Designing a minibinder against epididymal-specific lipocalin-6

This site on mammalian epididymal-specific lipocalin-6 posed a problem of mixed chemistry. Its strands interleave leucines and phenylalanines with serines and threonines, and the neighboring loops carry charges of both signs. A binder has to cover the greasy side chains without leaving polar ones short of partners. All structures and binding changes here were computational predictions, not observations.

Target sequence: MGGLLLAALLALVAVPRAQAMWLGRLDPKQLLGPWYVLAVASREKSFAVEKDMKNVAGVVVTLTPENNLRLLSSQHGLQGCSQSVTELLKRNSGWVFENPSIGVLELRVLATNFRDYAIIFTQLEFGDEPFNTVELYSRREAASQEAMGLFTKWSRGLGFLSQQQAQLQKDLTCAHKILS

Starting 64-residue binder: LFRIYNQMKDKFRRMKKKVREAAAAGDGAEAARLLRKAEKFAPRLKKFADFMGLDDDDDFDLFQ

This is the structural model for those sequences.
């Protein structure tokens, strides 16, 4: 049921089916290198209240020798900046990791022009409750109008309300720990 | 992925708040029911944090 709903939602947004198939076959080298996370759509109930206090994050994407995607991120945590490392296995339709104790984690690139932005959808199916988010990755500290427009359109098409979306506050301290 | 983790932490924090509210209202049966839900959720959150390489053990404490 969850997988069919996601596929139906992707088919209902303004992304042609042929283009969606092409995006599932993206060369992982298009994602390598530095990214700022400038905008987020989230379904957590506290997001509408807390979103104005959330800050820009940094992500560095690399490939492991096994051709898995490795994400090093830096964001504001409880006592300063917090870094995390995640490794995702490449699958035909995206980057998918399965672990019975944490569920099925999937990362998909919804749209990118490879040199400026990427619109990233991440979903964790965990028991009967999915967690998901849309993020705007940008090579630059400020999003282009094209990138913001696509972020907004995809987020709306996936059912995120305007109060579930935020441009992150421009405190670059933690992003710059790993980006510059 | 960090944003997914934040959603999970937010849910856990709200579960803890509901337990405290039920206990303060004197509804021990409801507090116990909600506590069992939080106890089942906490190890899953810890496993996700471990998957990401995060050291956030204080966030998983039911009694904070």
């Amino acid at each position: 049921m969850g997988g069919l709903l996601l596929a139906a939602l992707l088919a209902l947004v303004a992304v042609p089916r042929a283009q969606a198939m092409w995006l599932g076959r993206l060369d992982p080298k298009q994602l390598l290198g530095p990214w700022y996370v400038l905008a987020v759509a989230s379904r957590e109930k506290s997001f509408a209240v807390e979103k104005d206090m959330k800050n820009v994050a940094g992500v560095v994407v690399t490939l492991t020798p096994e051709n898995n995607l490795r994400l090093l991120s830096s964001q504001h945590g409880l006592q300063g900046c917090s870094q995390s490392v995640t490794e995702l296995l490449k699958r035909n339709s995206g980057w998918v990791f399965e672990n019975p104790s944490i569920g099925v984690l999937e990362l998909r690139v919804l749209a990118t022009n490879f040199r400026d932005y990427a619109i990233i959808f991440t979903q964790l199916e965990f028991g009967d409750e999915p967690f998901n988010t849309v993020e705007l990755y940008s090579r630059r500290e400020a999003a282009s109008q094209e990138a913001m427009g696509l972020f907004t359109k995809w987020s709306r098409g996936l059912g995120f309300l305007s109060q579930q979306q935020a441009q992150l506050q421009k405190d670059l301290t933690c992003a710059h720990k790993i980006l510059s | 992925l960090f944003r997914i983790y934040n959603q999970m932490k937010d849910k856990f924090r709200r579960m803890k708040k509901k337990v405290r509210e039920a206990a303060a209202a004197g509804d021990g049966a409801e507090a116990a029911r909600l506590l069992r839900k939080a106890e089942k959720f906490a190890p899953r959150l810890k496993k996700f944090a471990d998957f990401m390489g995060l050291d956030d053990d204080d966030d998983f404490d039911l009694f904070q």

The first mutant was Leu1Trp, at the binder's N-terminus. The starting design had no reliable placement on the target, so Leu1 had no contacts to speak of. Predicted affinity was compromised. The tryptophan version could not be placed with confidence either, leaving no structural explanation, and the start remained the best design so far.

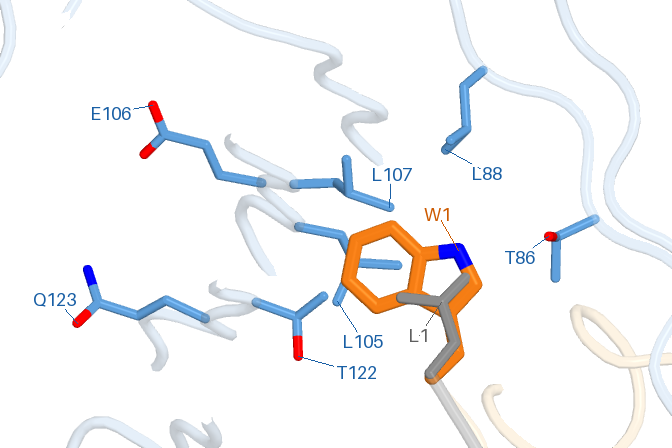
Leu1Trp near the target's Thr86, Leu105 and Leu107, with the old side chain gray, the new one orange and target residues blue. Each close-up shows one of several predicted models, with close polar atoms joined by dashes; the text goes by what most predictions agree on, which may be fewer bonds.

Arg3Glu reversed a charge in the binder's first helix, where the arginine likewise had no assignable contacts. On the prediction, I'd call it a big winner for binding. The binder now adopted a well-defined pose, with Glu3 against the target's Val40, Ser42 and Thr133 and hydrogen-bonded to Ser42. The target's Glu44 was close by, so simple charge attraction seems an unlikely reason. More probably, a carboxylate suited this hydroxyl-lined spot better than a long cation did. Glu3 was carried forward.

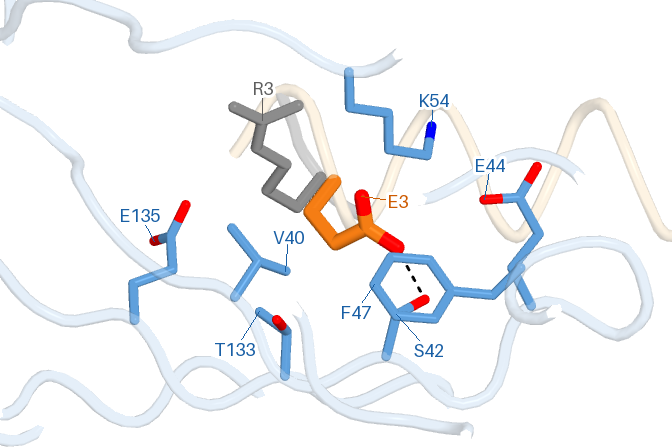
Arg3Glu among the target's Val40, Ser42, Glu44 and Thr133.

Glu3Arg + Met8Val + Arg44Phe restored that arginine and altered both helices. Met8 had rested on the target's Leu124 and Phe131, while the binder's Arg44 had lain against target Phe126 and hydrogen-bonded to the backbone of target Ile102. Carrying these changes, the binder was severely impaired in predicted binding, and they were dropped. It no longer had a dependable pose. Given the previous mutant, the return of Arg3 could have been enough, although the other changes may have contributed.

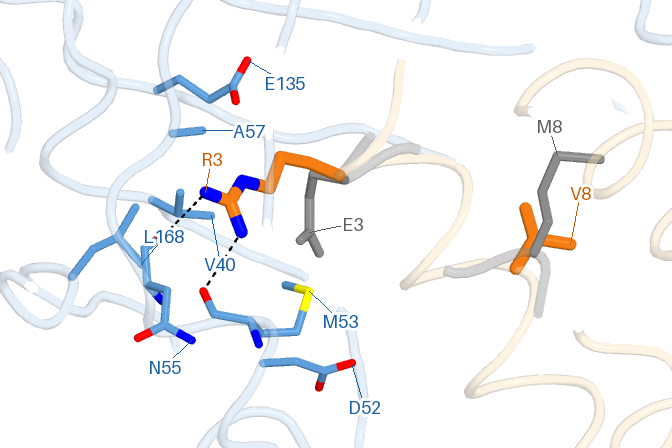
Glu3Arg and Met8Val, with target residues including Val40, Met53 and Glu135.

Glu3His + Asp10Gln + Lys11Asp changed three charged residues along the first helix. Glu3 had its bond to the target's Ser42, Asp10 lay by target Glu44 and hydrogen-bonded to target Ser46 and the Lys45 backbone, and Lys11 leaned on target Phe131. The combination was predicted to be highly detrimental and was set aside. Again the placement became uncertain. That fitted a preference for a carboxylate at binder position 3, but the other lost interactions could also have mattered.

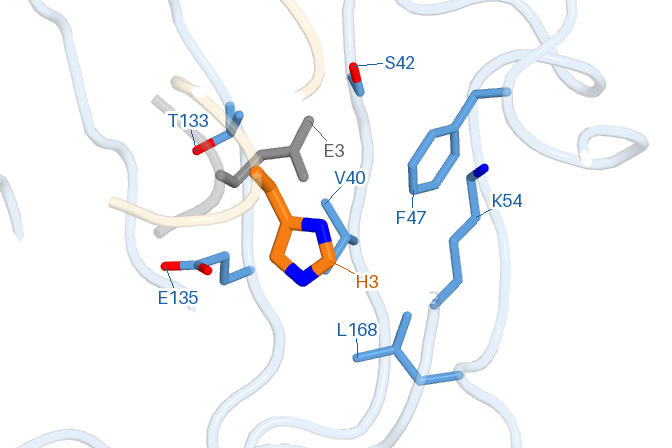
Glu3His beside the target's Val40, Ser42 and Thr133.

Asp50Ala + Gly53Asn altered the second helix and the loop after it, where neither old residue had a persistent contact with the target. Predicted affinity improved. Ala50 still made no lasting contact, and Asn53 only grazed the target's Gln83, Ser84 and Val85. Their neighbors, however, formed backbone-to-backbone hydrogen bonds, binder Met52 with target Val85 and binder Asp55 with target Gln83. I suspect the loop settled better along the target's strand, though neither change can take the credit alone. Both joined the best design so far.

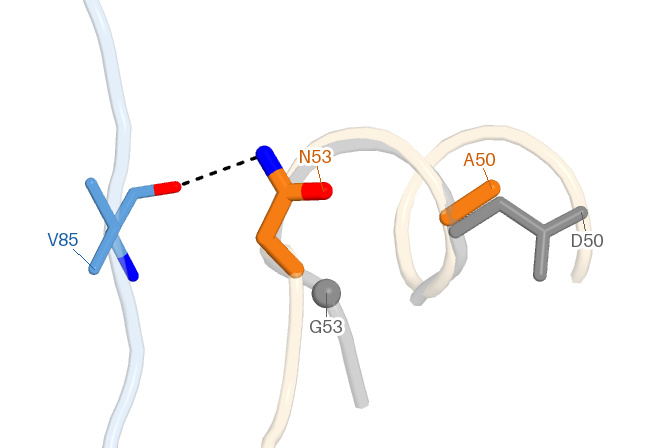
Gly53Asn and Asp50Ala, with the target's Val85.

Next came Phe2Tyr + Arg14Gly + Asn53Asp. Phe2 had spread across the target's Ser73, Gln75, Ser82, Gln83 and Ser84, Arg14 had touched target Lys45, and Asn53 had brushed the strand around target Val85. I'd call this one a predicted loser, and it was not kept. Tyr2 retained only Gln75, Gly14 had no stable contact, and although Asp53 lay against Val85, the binder's Met52 and Asp55 each gave up some hydrogen bonding to that strand. The added hydroxyl may have fitted poorly, and glycine may have weakened the helix.

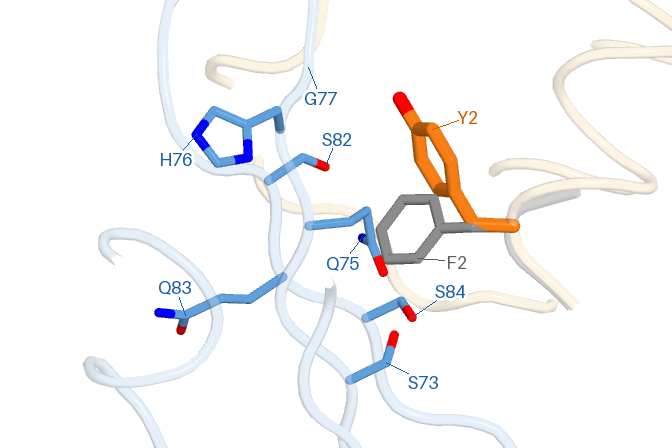
Phe2Tyr near the target's Ser73, Gln75, Ser82 and Ser84.

Phe2Tyr + Glu3Asp + Leu54Glu paired the same tyrosine with different partners. Phe2 and Glu3 had the contacts already described, and Leu54 had rested on the target's Ser84. With these changes, modelled binding was badly impaired, and the mutant was discarded. Tyr2 now touched the target's Gln75 and Gly77, again away from the serines. Asp3 hydrogen-bonded to target Ser42 and Thr133, and Glu54 to target Ser82 and the Leu78 backbone. Polar bonds must pay for the water they displace, and these perhaps could not offset the lost packing. Aspartate itself could not be judged from this combination.

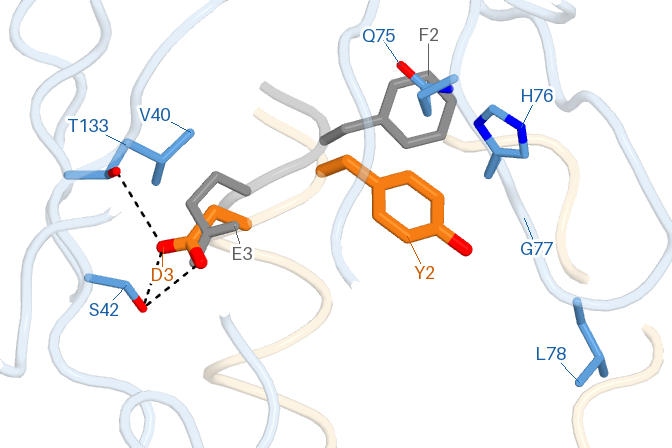
Glu3Asp and Phe2Tyr, with the target's Val40, Ser42, Thr133, Gln75 and Gly77.

Glu3Leu + Phe51Ala removed the carboxylate bonded to the target's Ser42 and a second-helix ring that had sat on target Thr86, Phe97 and Leu105. The pair was expected to be strongly detrimental and went no further. Leu3 touched the target's Val40, Thr133 and Glu135 but could not hydrogen-bond through its side chain, and Ala51 scarcely reached the surface. The binder's Phe2 also left the target's serines. Probably both a polar anchor and a hydrophobic one had been weakened, in unknown proportion.

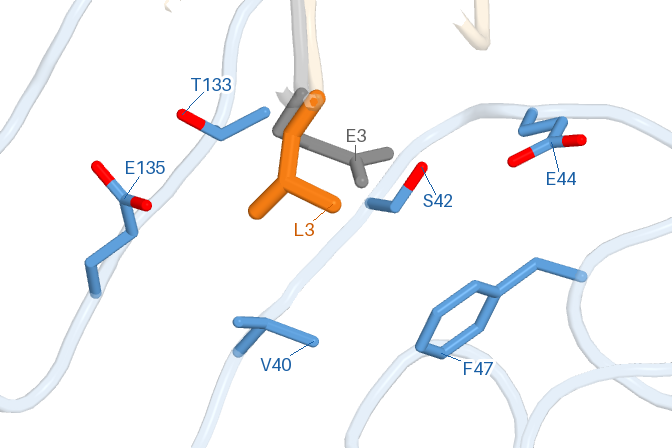
Glu3Leu among the target's Val40, Ser42, Thr133 and Glu135.

Leu1Met + Asp10Glu + Arg44Ala followed. Leu1 had lain on the target's Thr86 and Leu105, Asp10 beside target Glu44 with a bond to the Lys45 backbone, and the binder's Arg44 on target Phe126. Computed affinity improved. Met1 kept the leucine's contacts and extended to the target's Leu107 and Thr122. Glu10 stayed near the like-charged Glu44 but lost the backbone bond, and Ala44 still touched Phe126. Elsewhere, binder Arg14 formed a salt bridge with target Glu44, binder Gln7 bonded to target Ser42, and binder Phe51 reached target Leu88. Methionine's flexible reach plausibly helped, but the changes were never separated. All three were carried forward.

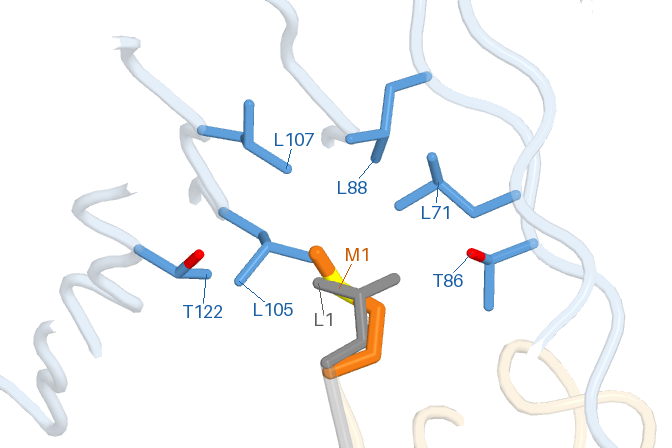
Leu1Met among the target's Thr86, Leu105, Leu107 and Thr122.

Phe51Tyr added a hydroxyl to the ring seated on the target's Thr86, Leu88, Phe97 and Leu105. I'd call it a loser by the calculation, so phenylalanine stayed. Tyr51 gained a hydrogen bond to the backbone of target Glu87 but lost Leu88, and the binder's Met52 and Asp56 lost bonds to target Ser84 and Ser82. Accommodating the hydroxyl seems to have disturbed the fit in this largely nonpolar patch.

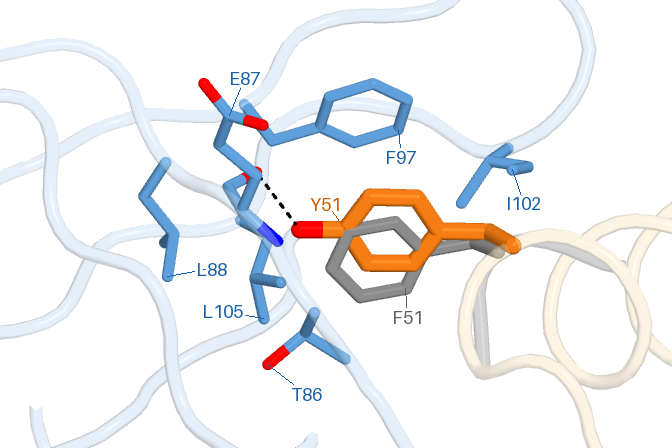
Phe51Tyr with the target's Thr86, Glu87, Leu88, Phe97 and Leu105.

Asp56Pro replaced a binder loop residue that had touched and hydrogen-bonded to the target's Ser82. Carrying it, the binder was impaired in predicted binding, and the aspartate was retained. Pro56 made no lasting contact, and the adjacent Asp55 lost its packing and a bond at target Gln83. Proline has no carboxylate and restricts the backbone, either of which could have loosened the loop.

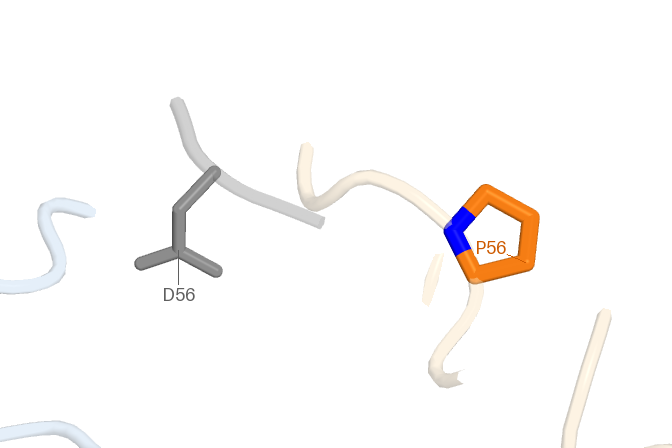
Asp56Pro, with the old binder laid onto the new pose and no target residue near enough to draw.

Lys11Tyr + Phe41Ile changed residues from both helices that had met at the target's Phe131, with Phe41 also covering target Phe126. The pair was predicted to be very detrimental and was rejected. Tyr11 touched the target's Glu129 and Phe131, but Ile41 kept only Phe126. Farther off, binder Met1 lost target Thr122, and binder Phe2 lost target Ser73 and Ser82. A short, branched side chain probably could not span both target rings, though the tyrosine may share the blame.

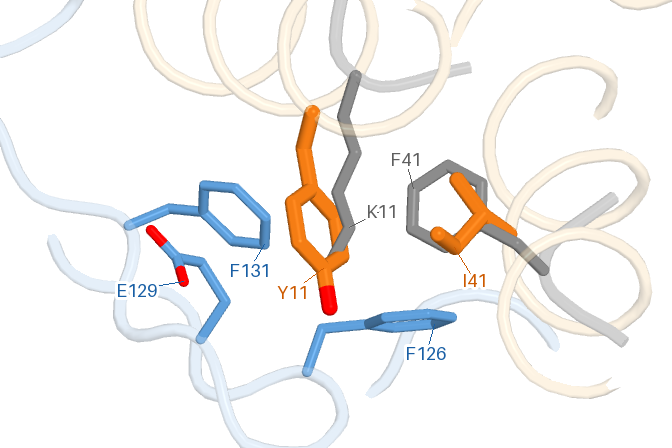
Lys11Tyr and Phe41Ile with the target's Phe126, Glu129 and Phe131.

Arg14His + Phe41Met replaced the same ring, together with the arginine paired with the target's Glu44. Predicted affinity was heavily compromised, and neither change was kept. His14 lost the salt bridge and merely skimmed target Lys45, as one might expect of a shorter, mostly neutral residue. Met41, like isoleucine, held Phe126 but not Phe131, which suggested that the broad aromatic face mattered beyond hydrophobicity alone.

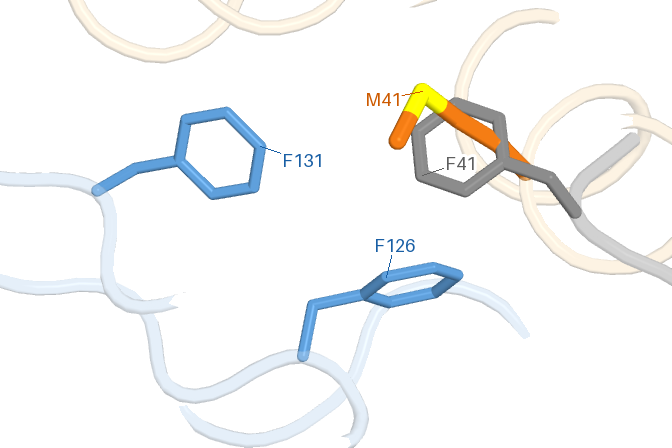
Phe41Met with the target's Phe126 and Phe131.

Lys9Arg + Lys11Tyr + Phe41Ile revisited the pair around the target's Phe131, adding a change at Lys9, which had no regular target contact. I'd call it a heavy loser in predicted binding, and the best design so far stood. Arg9 found no partner, and Tyr11 and Ile41 made the same contacts as before. The arginine apparently did nothing to repair the loss from that pair.

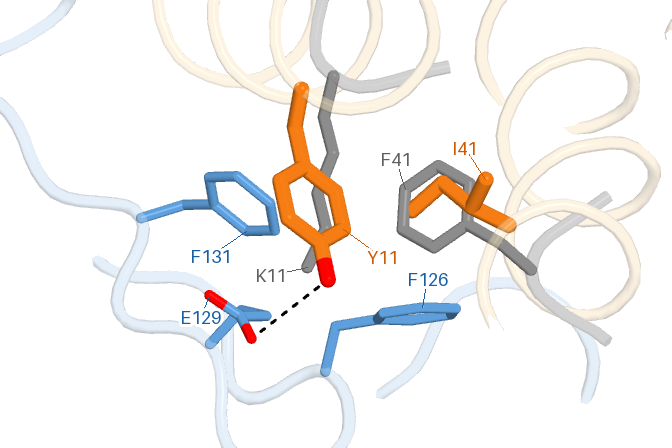
Lys11Tyr and Phe41Ile in the triple mutant, beside the target's Phe126, Glu129 and Phe131.

Pro43Glu changed a second-helix residue with no sustained target contact. With it, the binder was impaired in computed binding, so proline remained. Glu43 did not engage the target either, while the binder's distant Asp58 lost its hold on target Leu78. The local contacts did not explain this result, although proline may have helped shape the helix.

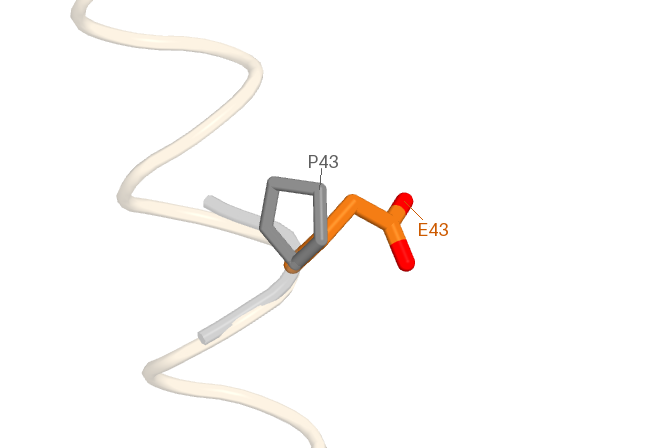
Pro43Glu, with no target residue close enough to be drawn.

Glu3Leu + Glu10Asp + Phe51Asn altered the glutamate bonded to the target's Ser42, the glutamate beside target Glu44, and the ring on target Phe97 and its neighbors. The set was predicted to be severely detrimental and was not adopted. Asp10 regained the bond to the target's Lys45 backbone, but Leu3 lacked the Ser42 bond, Asn51 made only glancing contacts, and binder Phe2 again left the target's serines. The likely cause was the same double loss of anchors seen with Glu3Leu + Phe51Ala.

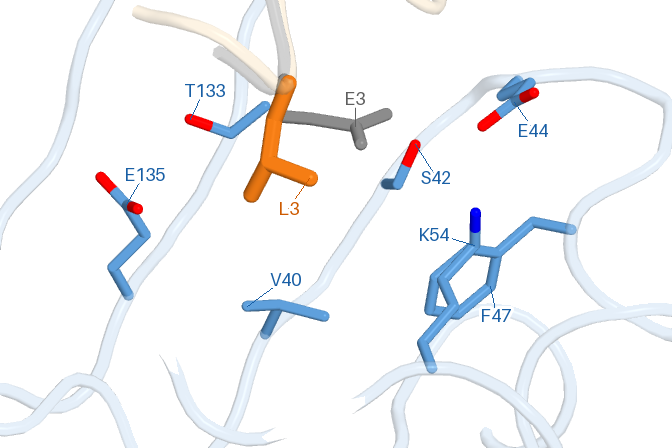
Glu3Leu near the target's Val40, Ser42, Glu44 and Thr133.

The best design overall was therefore Leu1Met + Arg3Glu + Asp10Glu + Arg44Ala + Asp50Ala + Gly53Asn. It had a confidently modelled interface and was predicted to bind far better than the start.

Final binder: MFEIYNQMKEKFRRMKKKVREAAAAGDGAEAARLLRKAEKFAPALKKFAAFMNLDDDDDFDLFQ

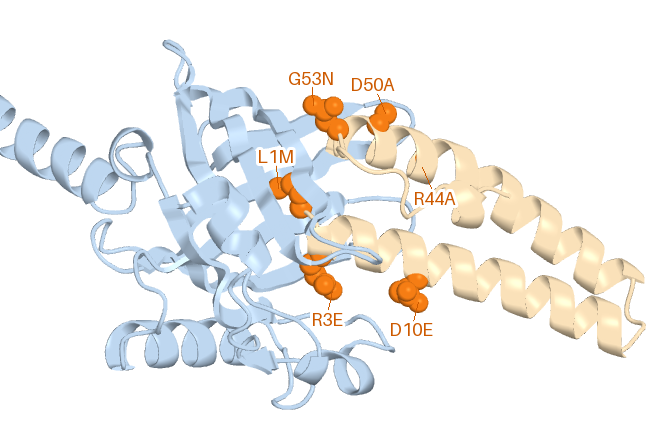
The whole final complex, with the target pale blue, the binder pale orange and side chains that differ from the start as orange spheres.

For this target, the predictions favored glutamate at binder position 3, hydrogen-bonded to target Ser42, the only change shown to help on its own. They also favored phenylalanines at binder position 51 against target Leu88, Phe97 and Leu105, at 41 across target Phe126 and Phe131, and at 2 over target Ser73, Gln75 and Ser82, though the last two were only changed in combinations. The binder's Met1, Ile4, Met8 and Phe48 completed the nonpolar cover around target Leu105 and Leu124. At the edges, the favored design paired binder Arg14 with target Glu44 and laid binder residues 52 to 56 along the target's strand from Ser82 to Val85, with Asp56 bonded to Ser82.

The predictions argued against arginine at binder position 3, tyrosine at 51, proline at 56 and glutamate at 43. Less directly, they disfavored histidine or leucine at 3, tyrosine at 2, and nonaromatic residues at 41 or 51. In these models, a new hydrogen bond was generally a poor trade for well-seated hydrophobic packing.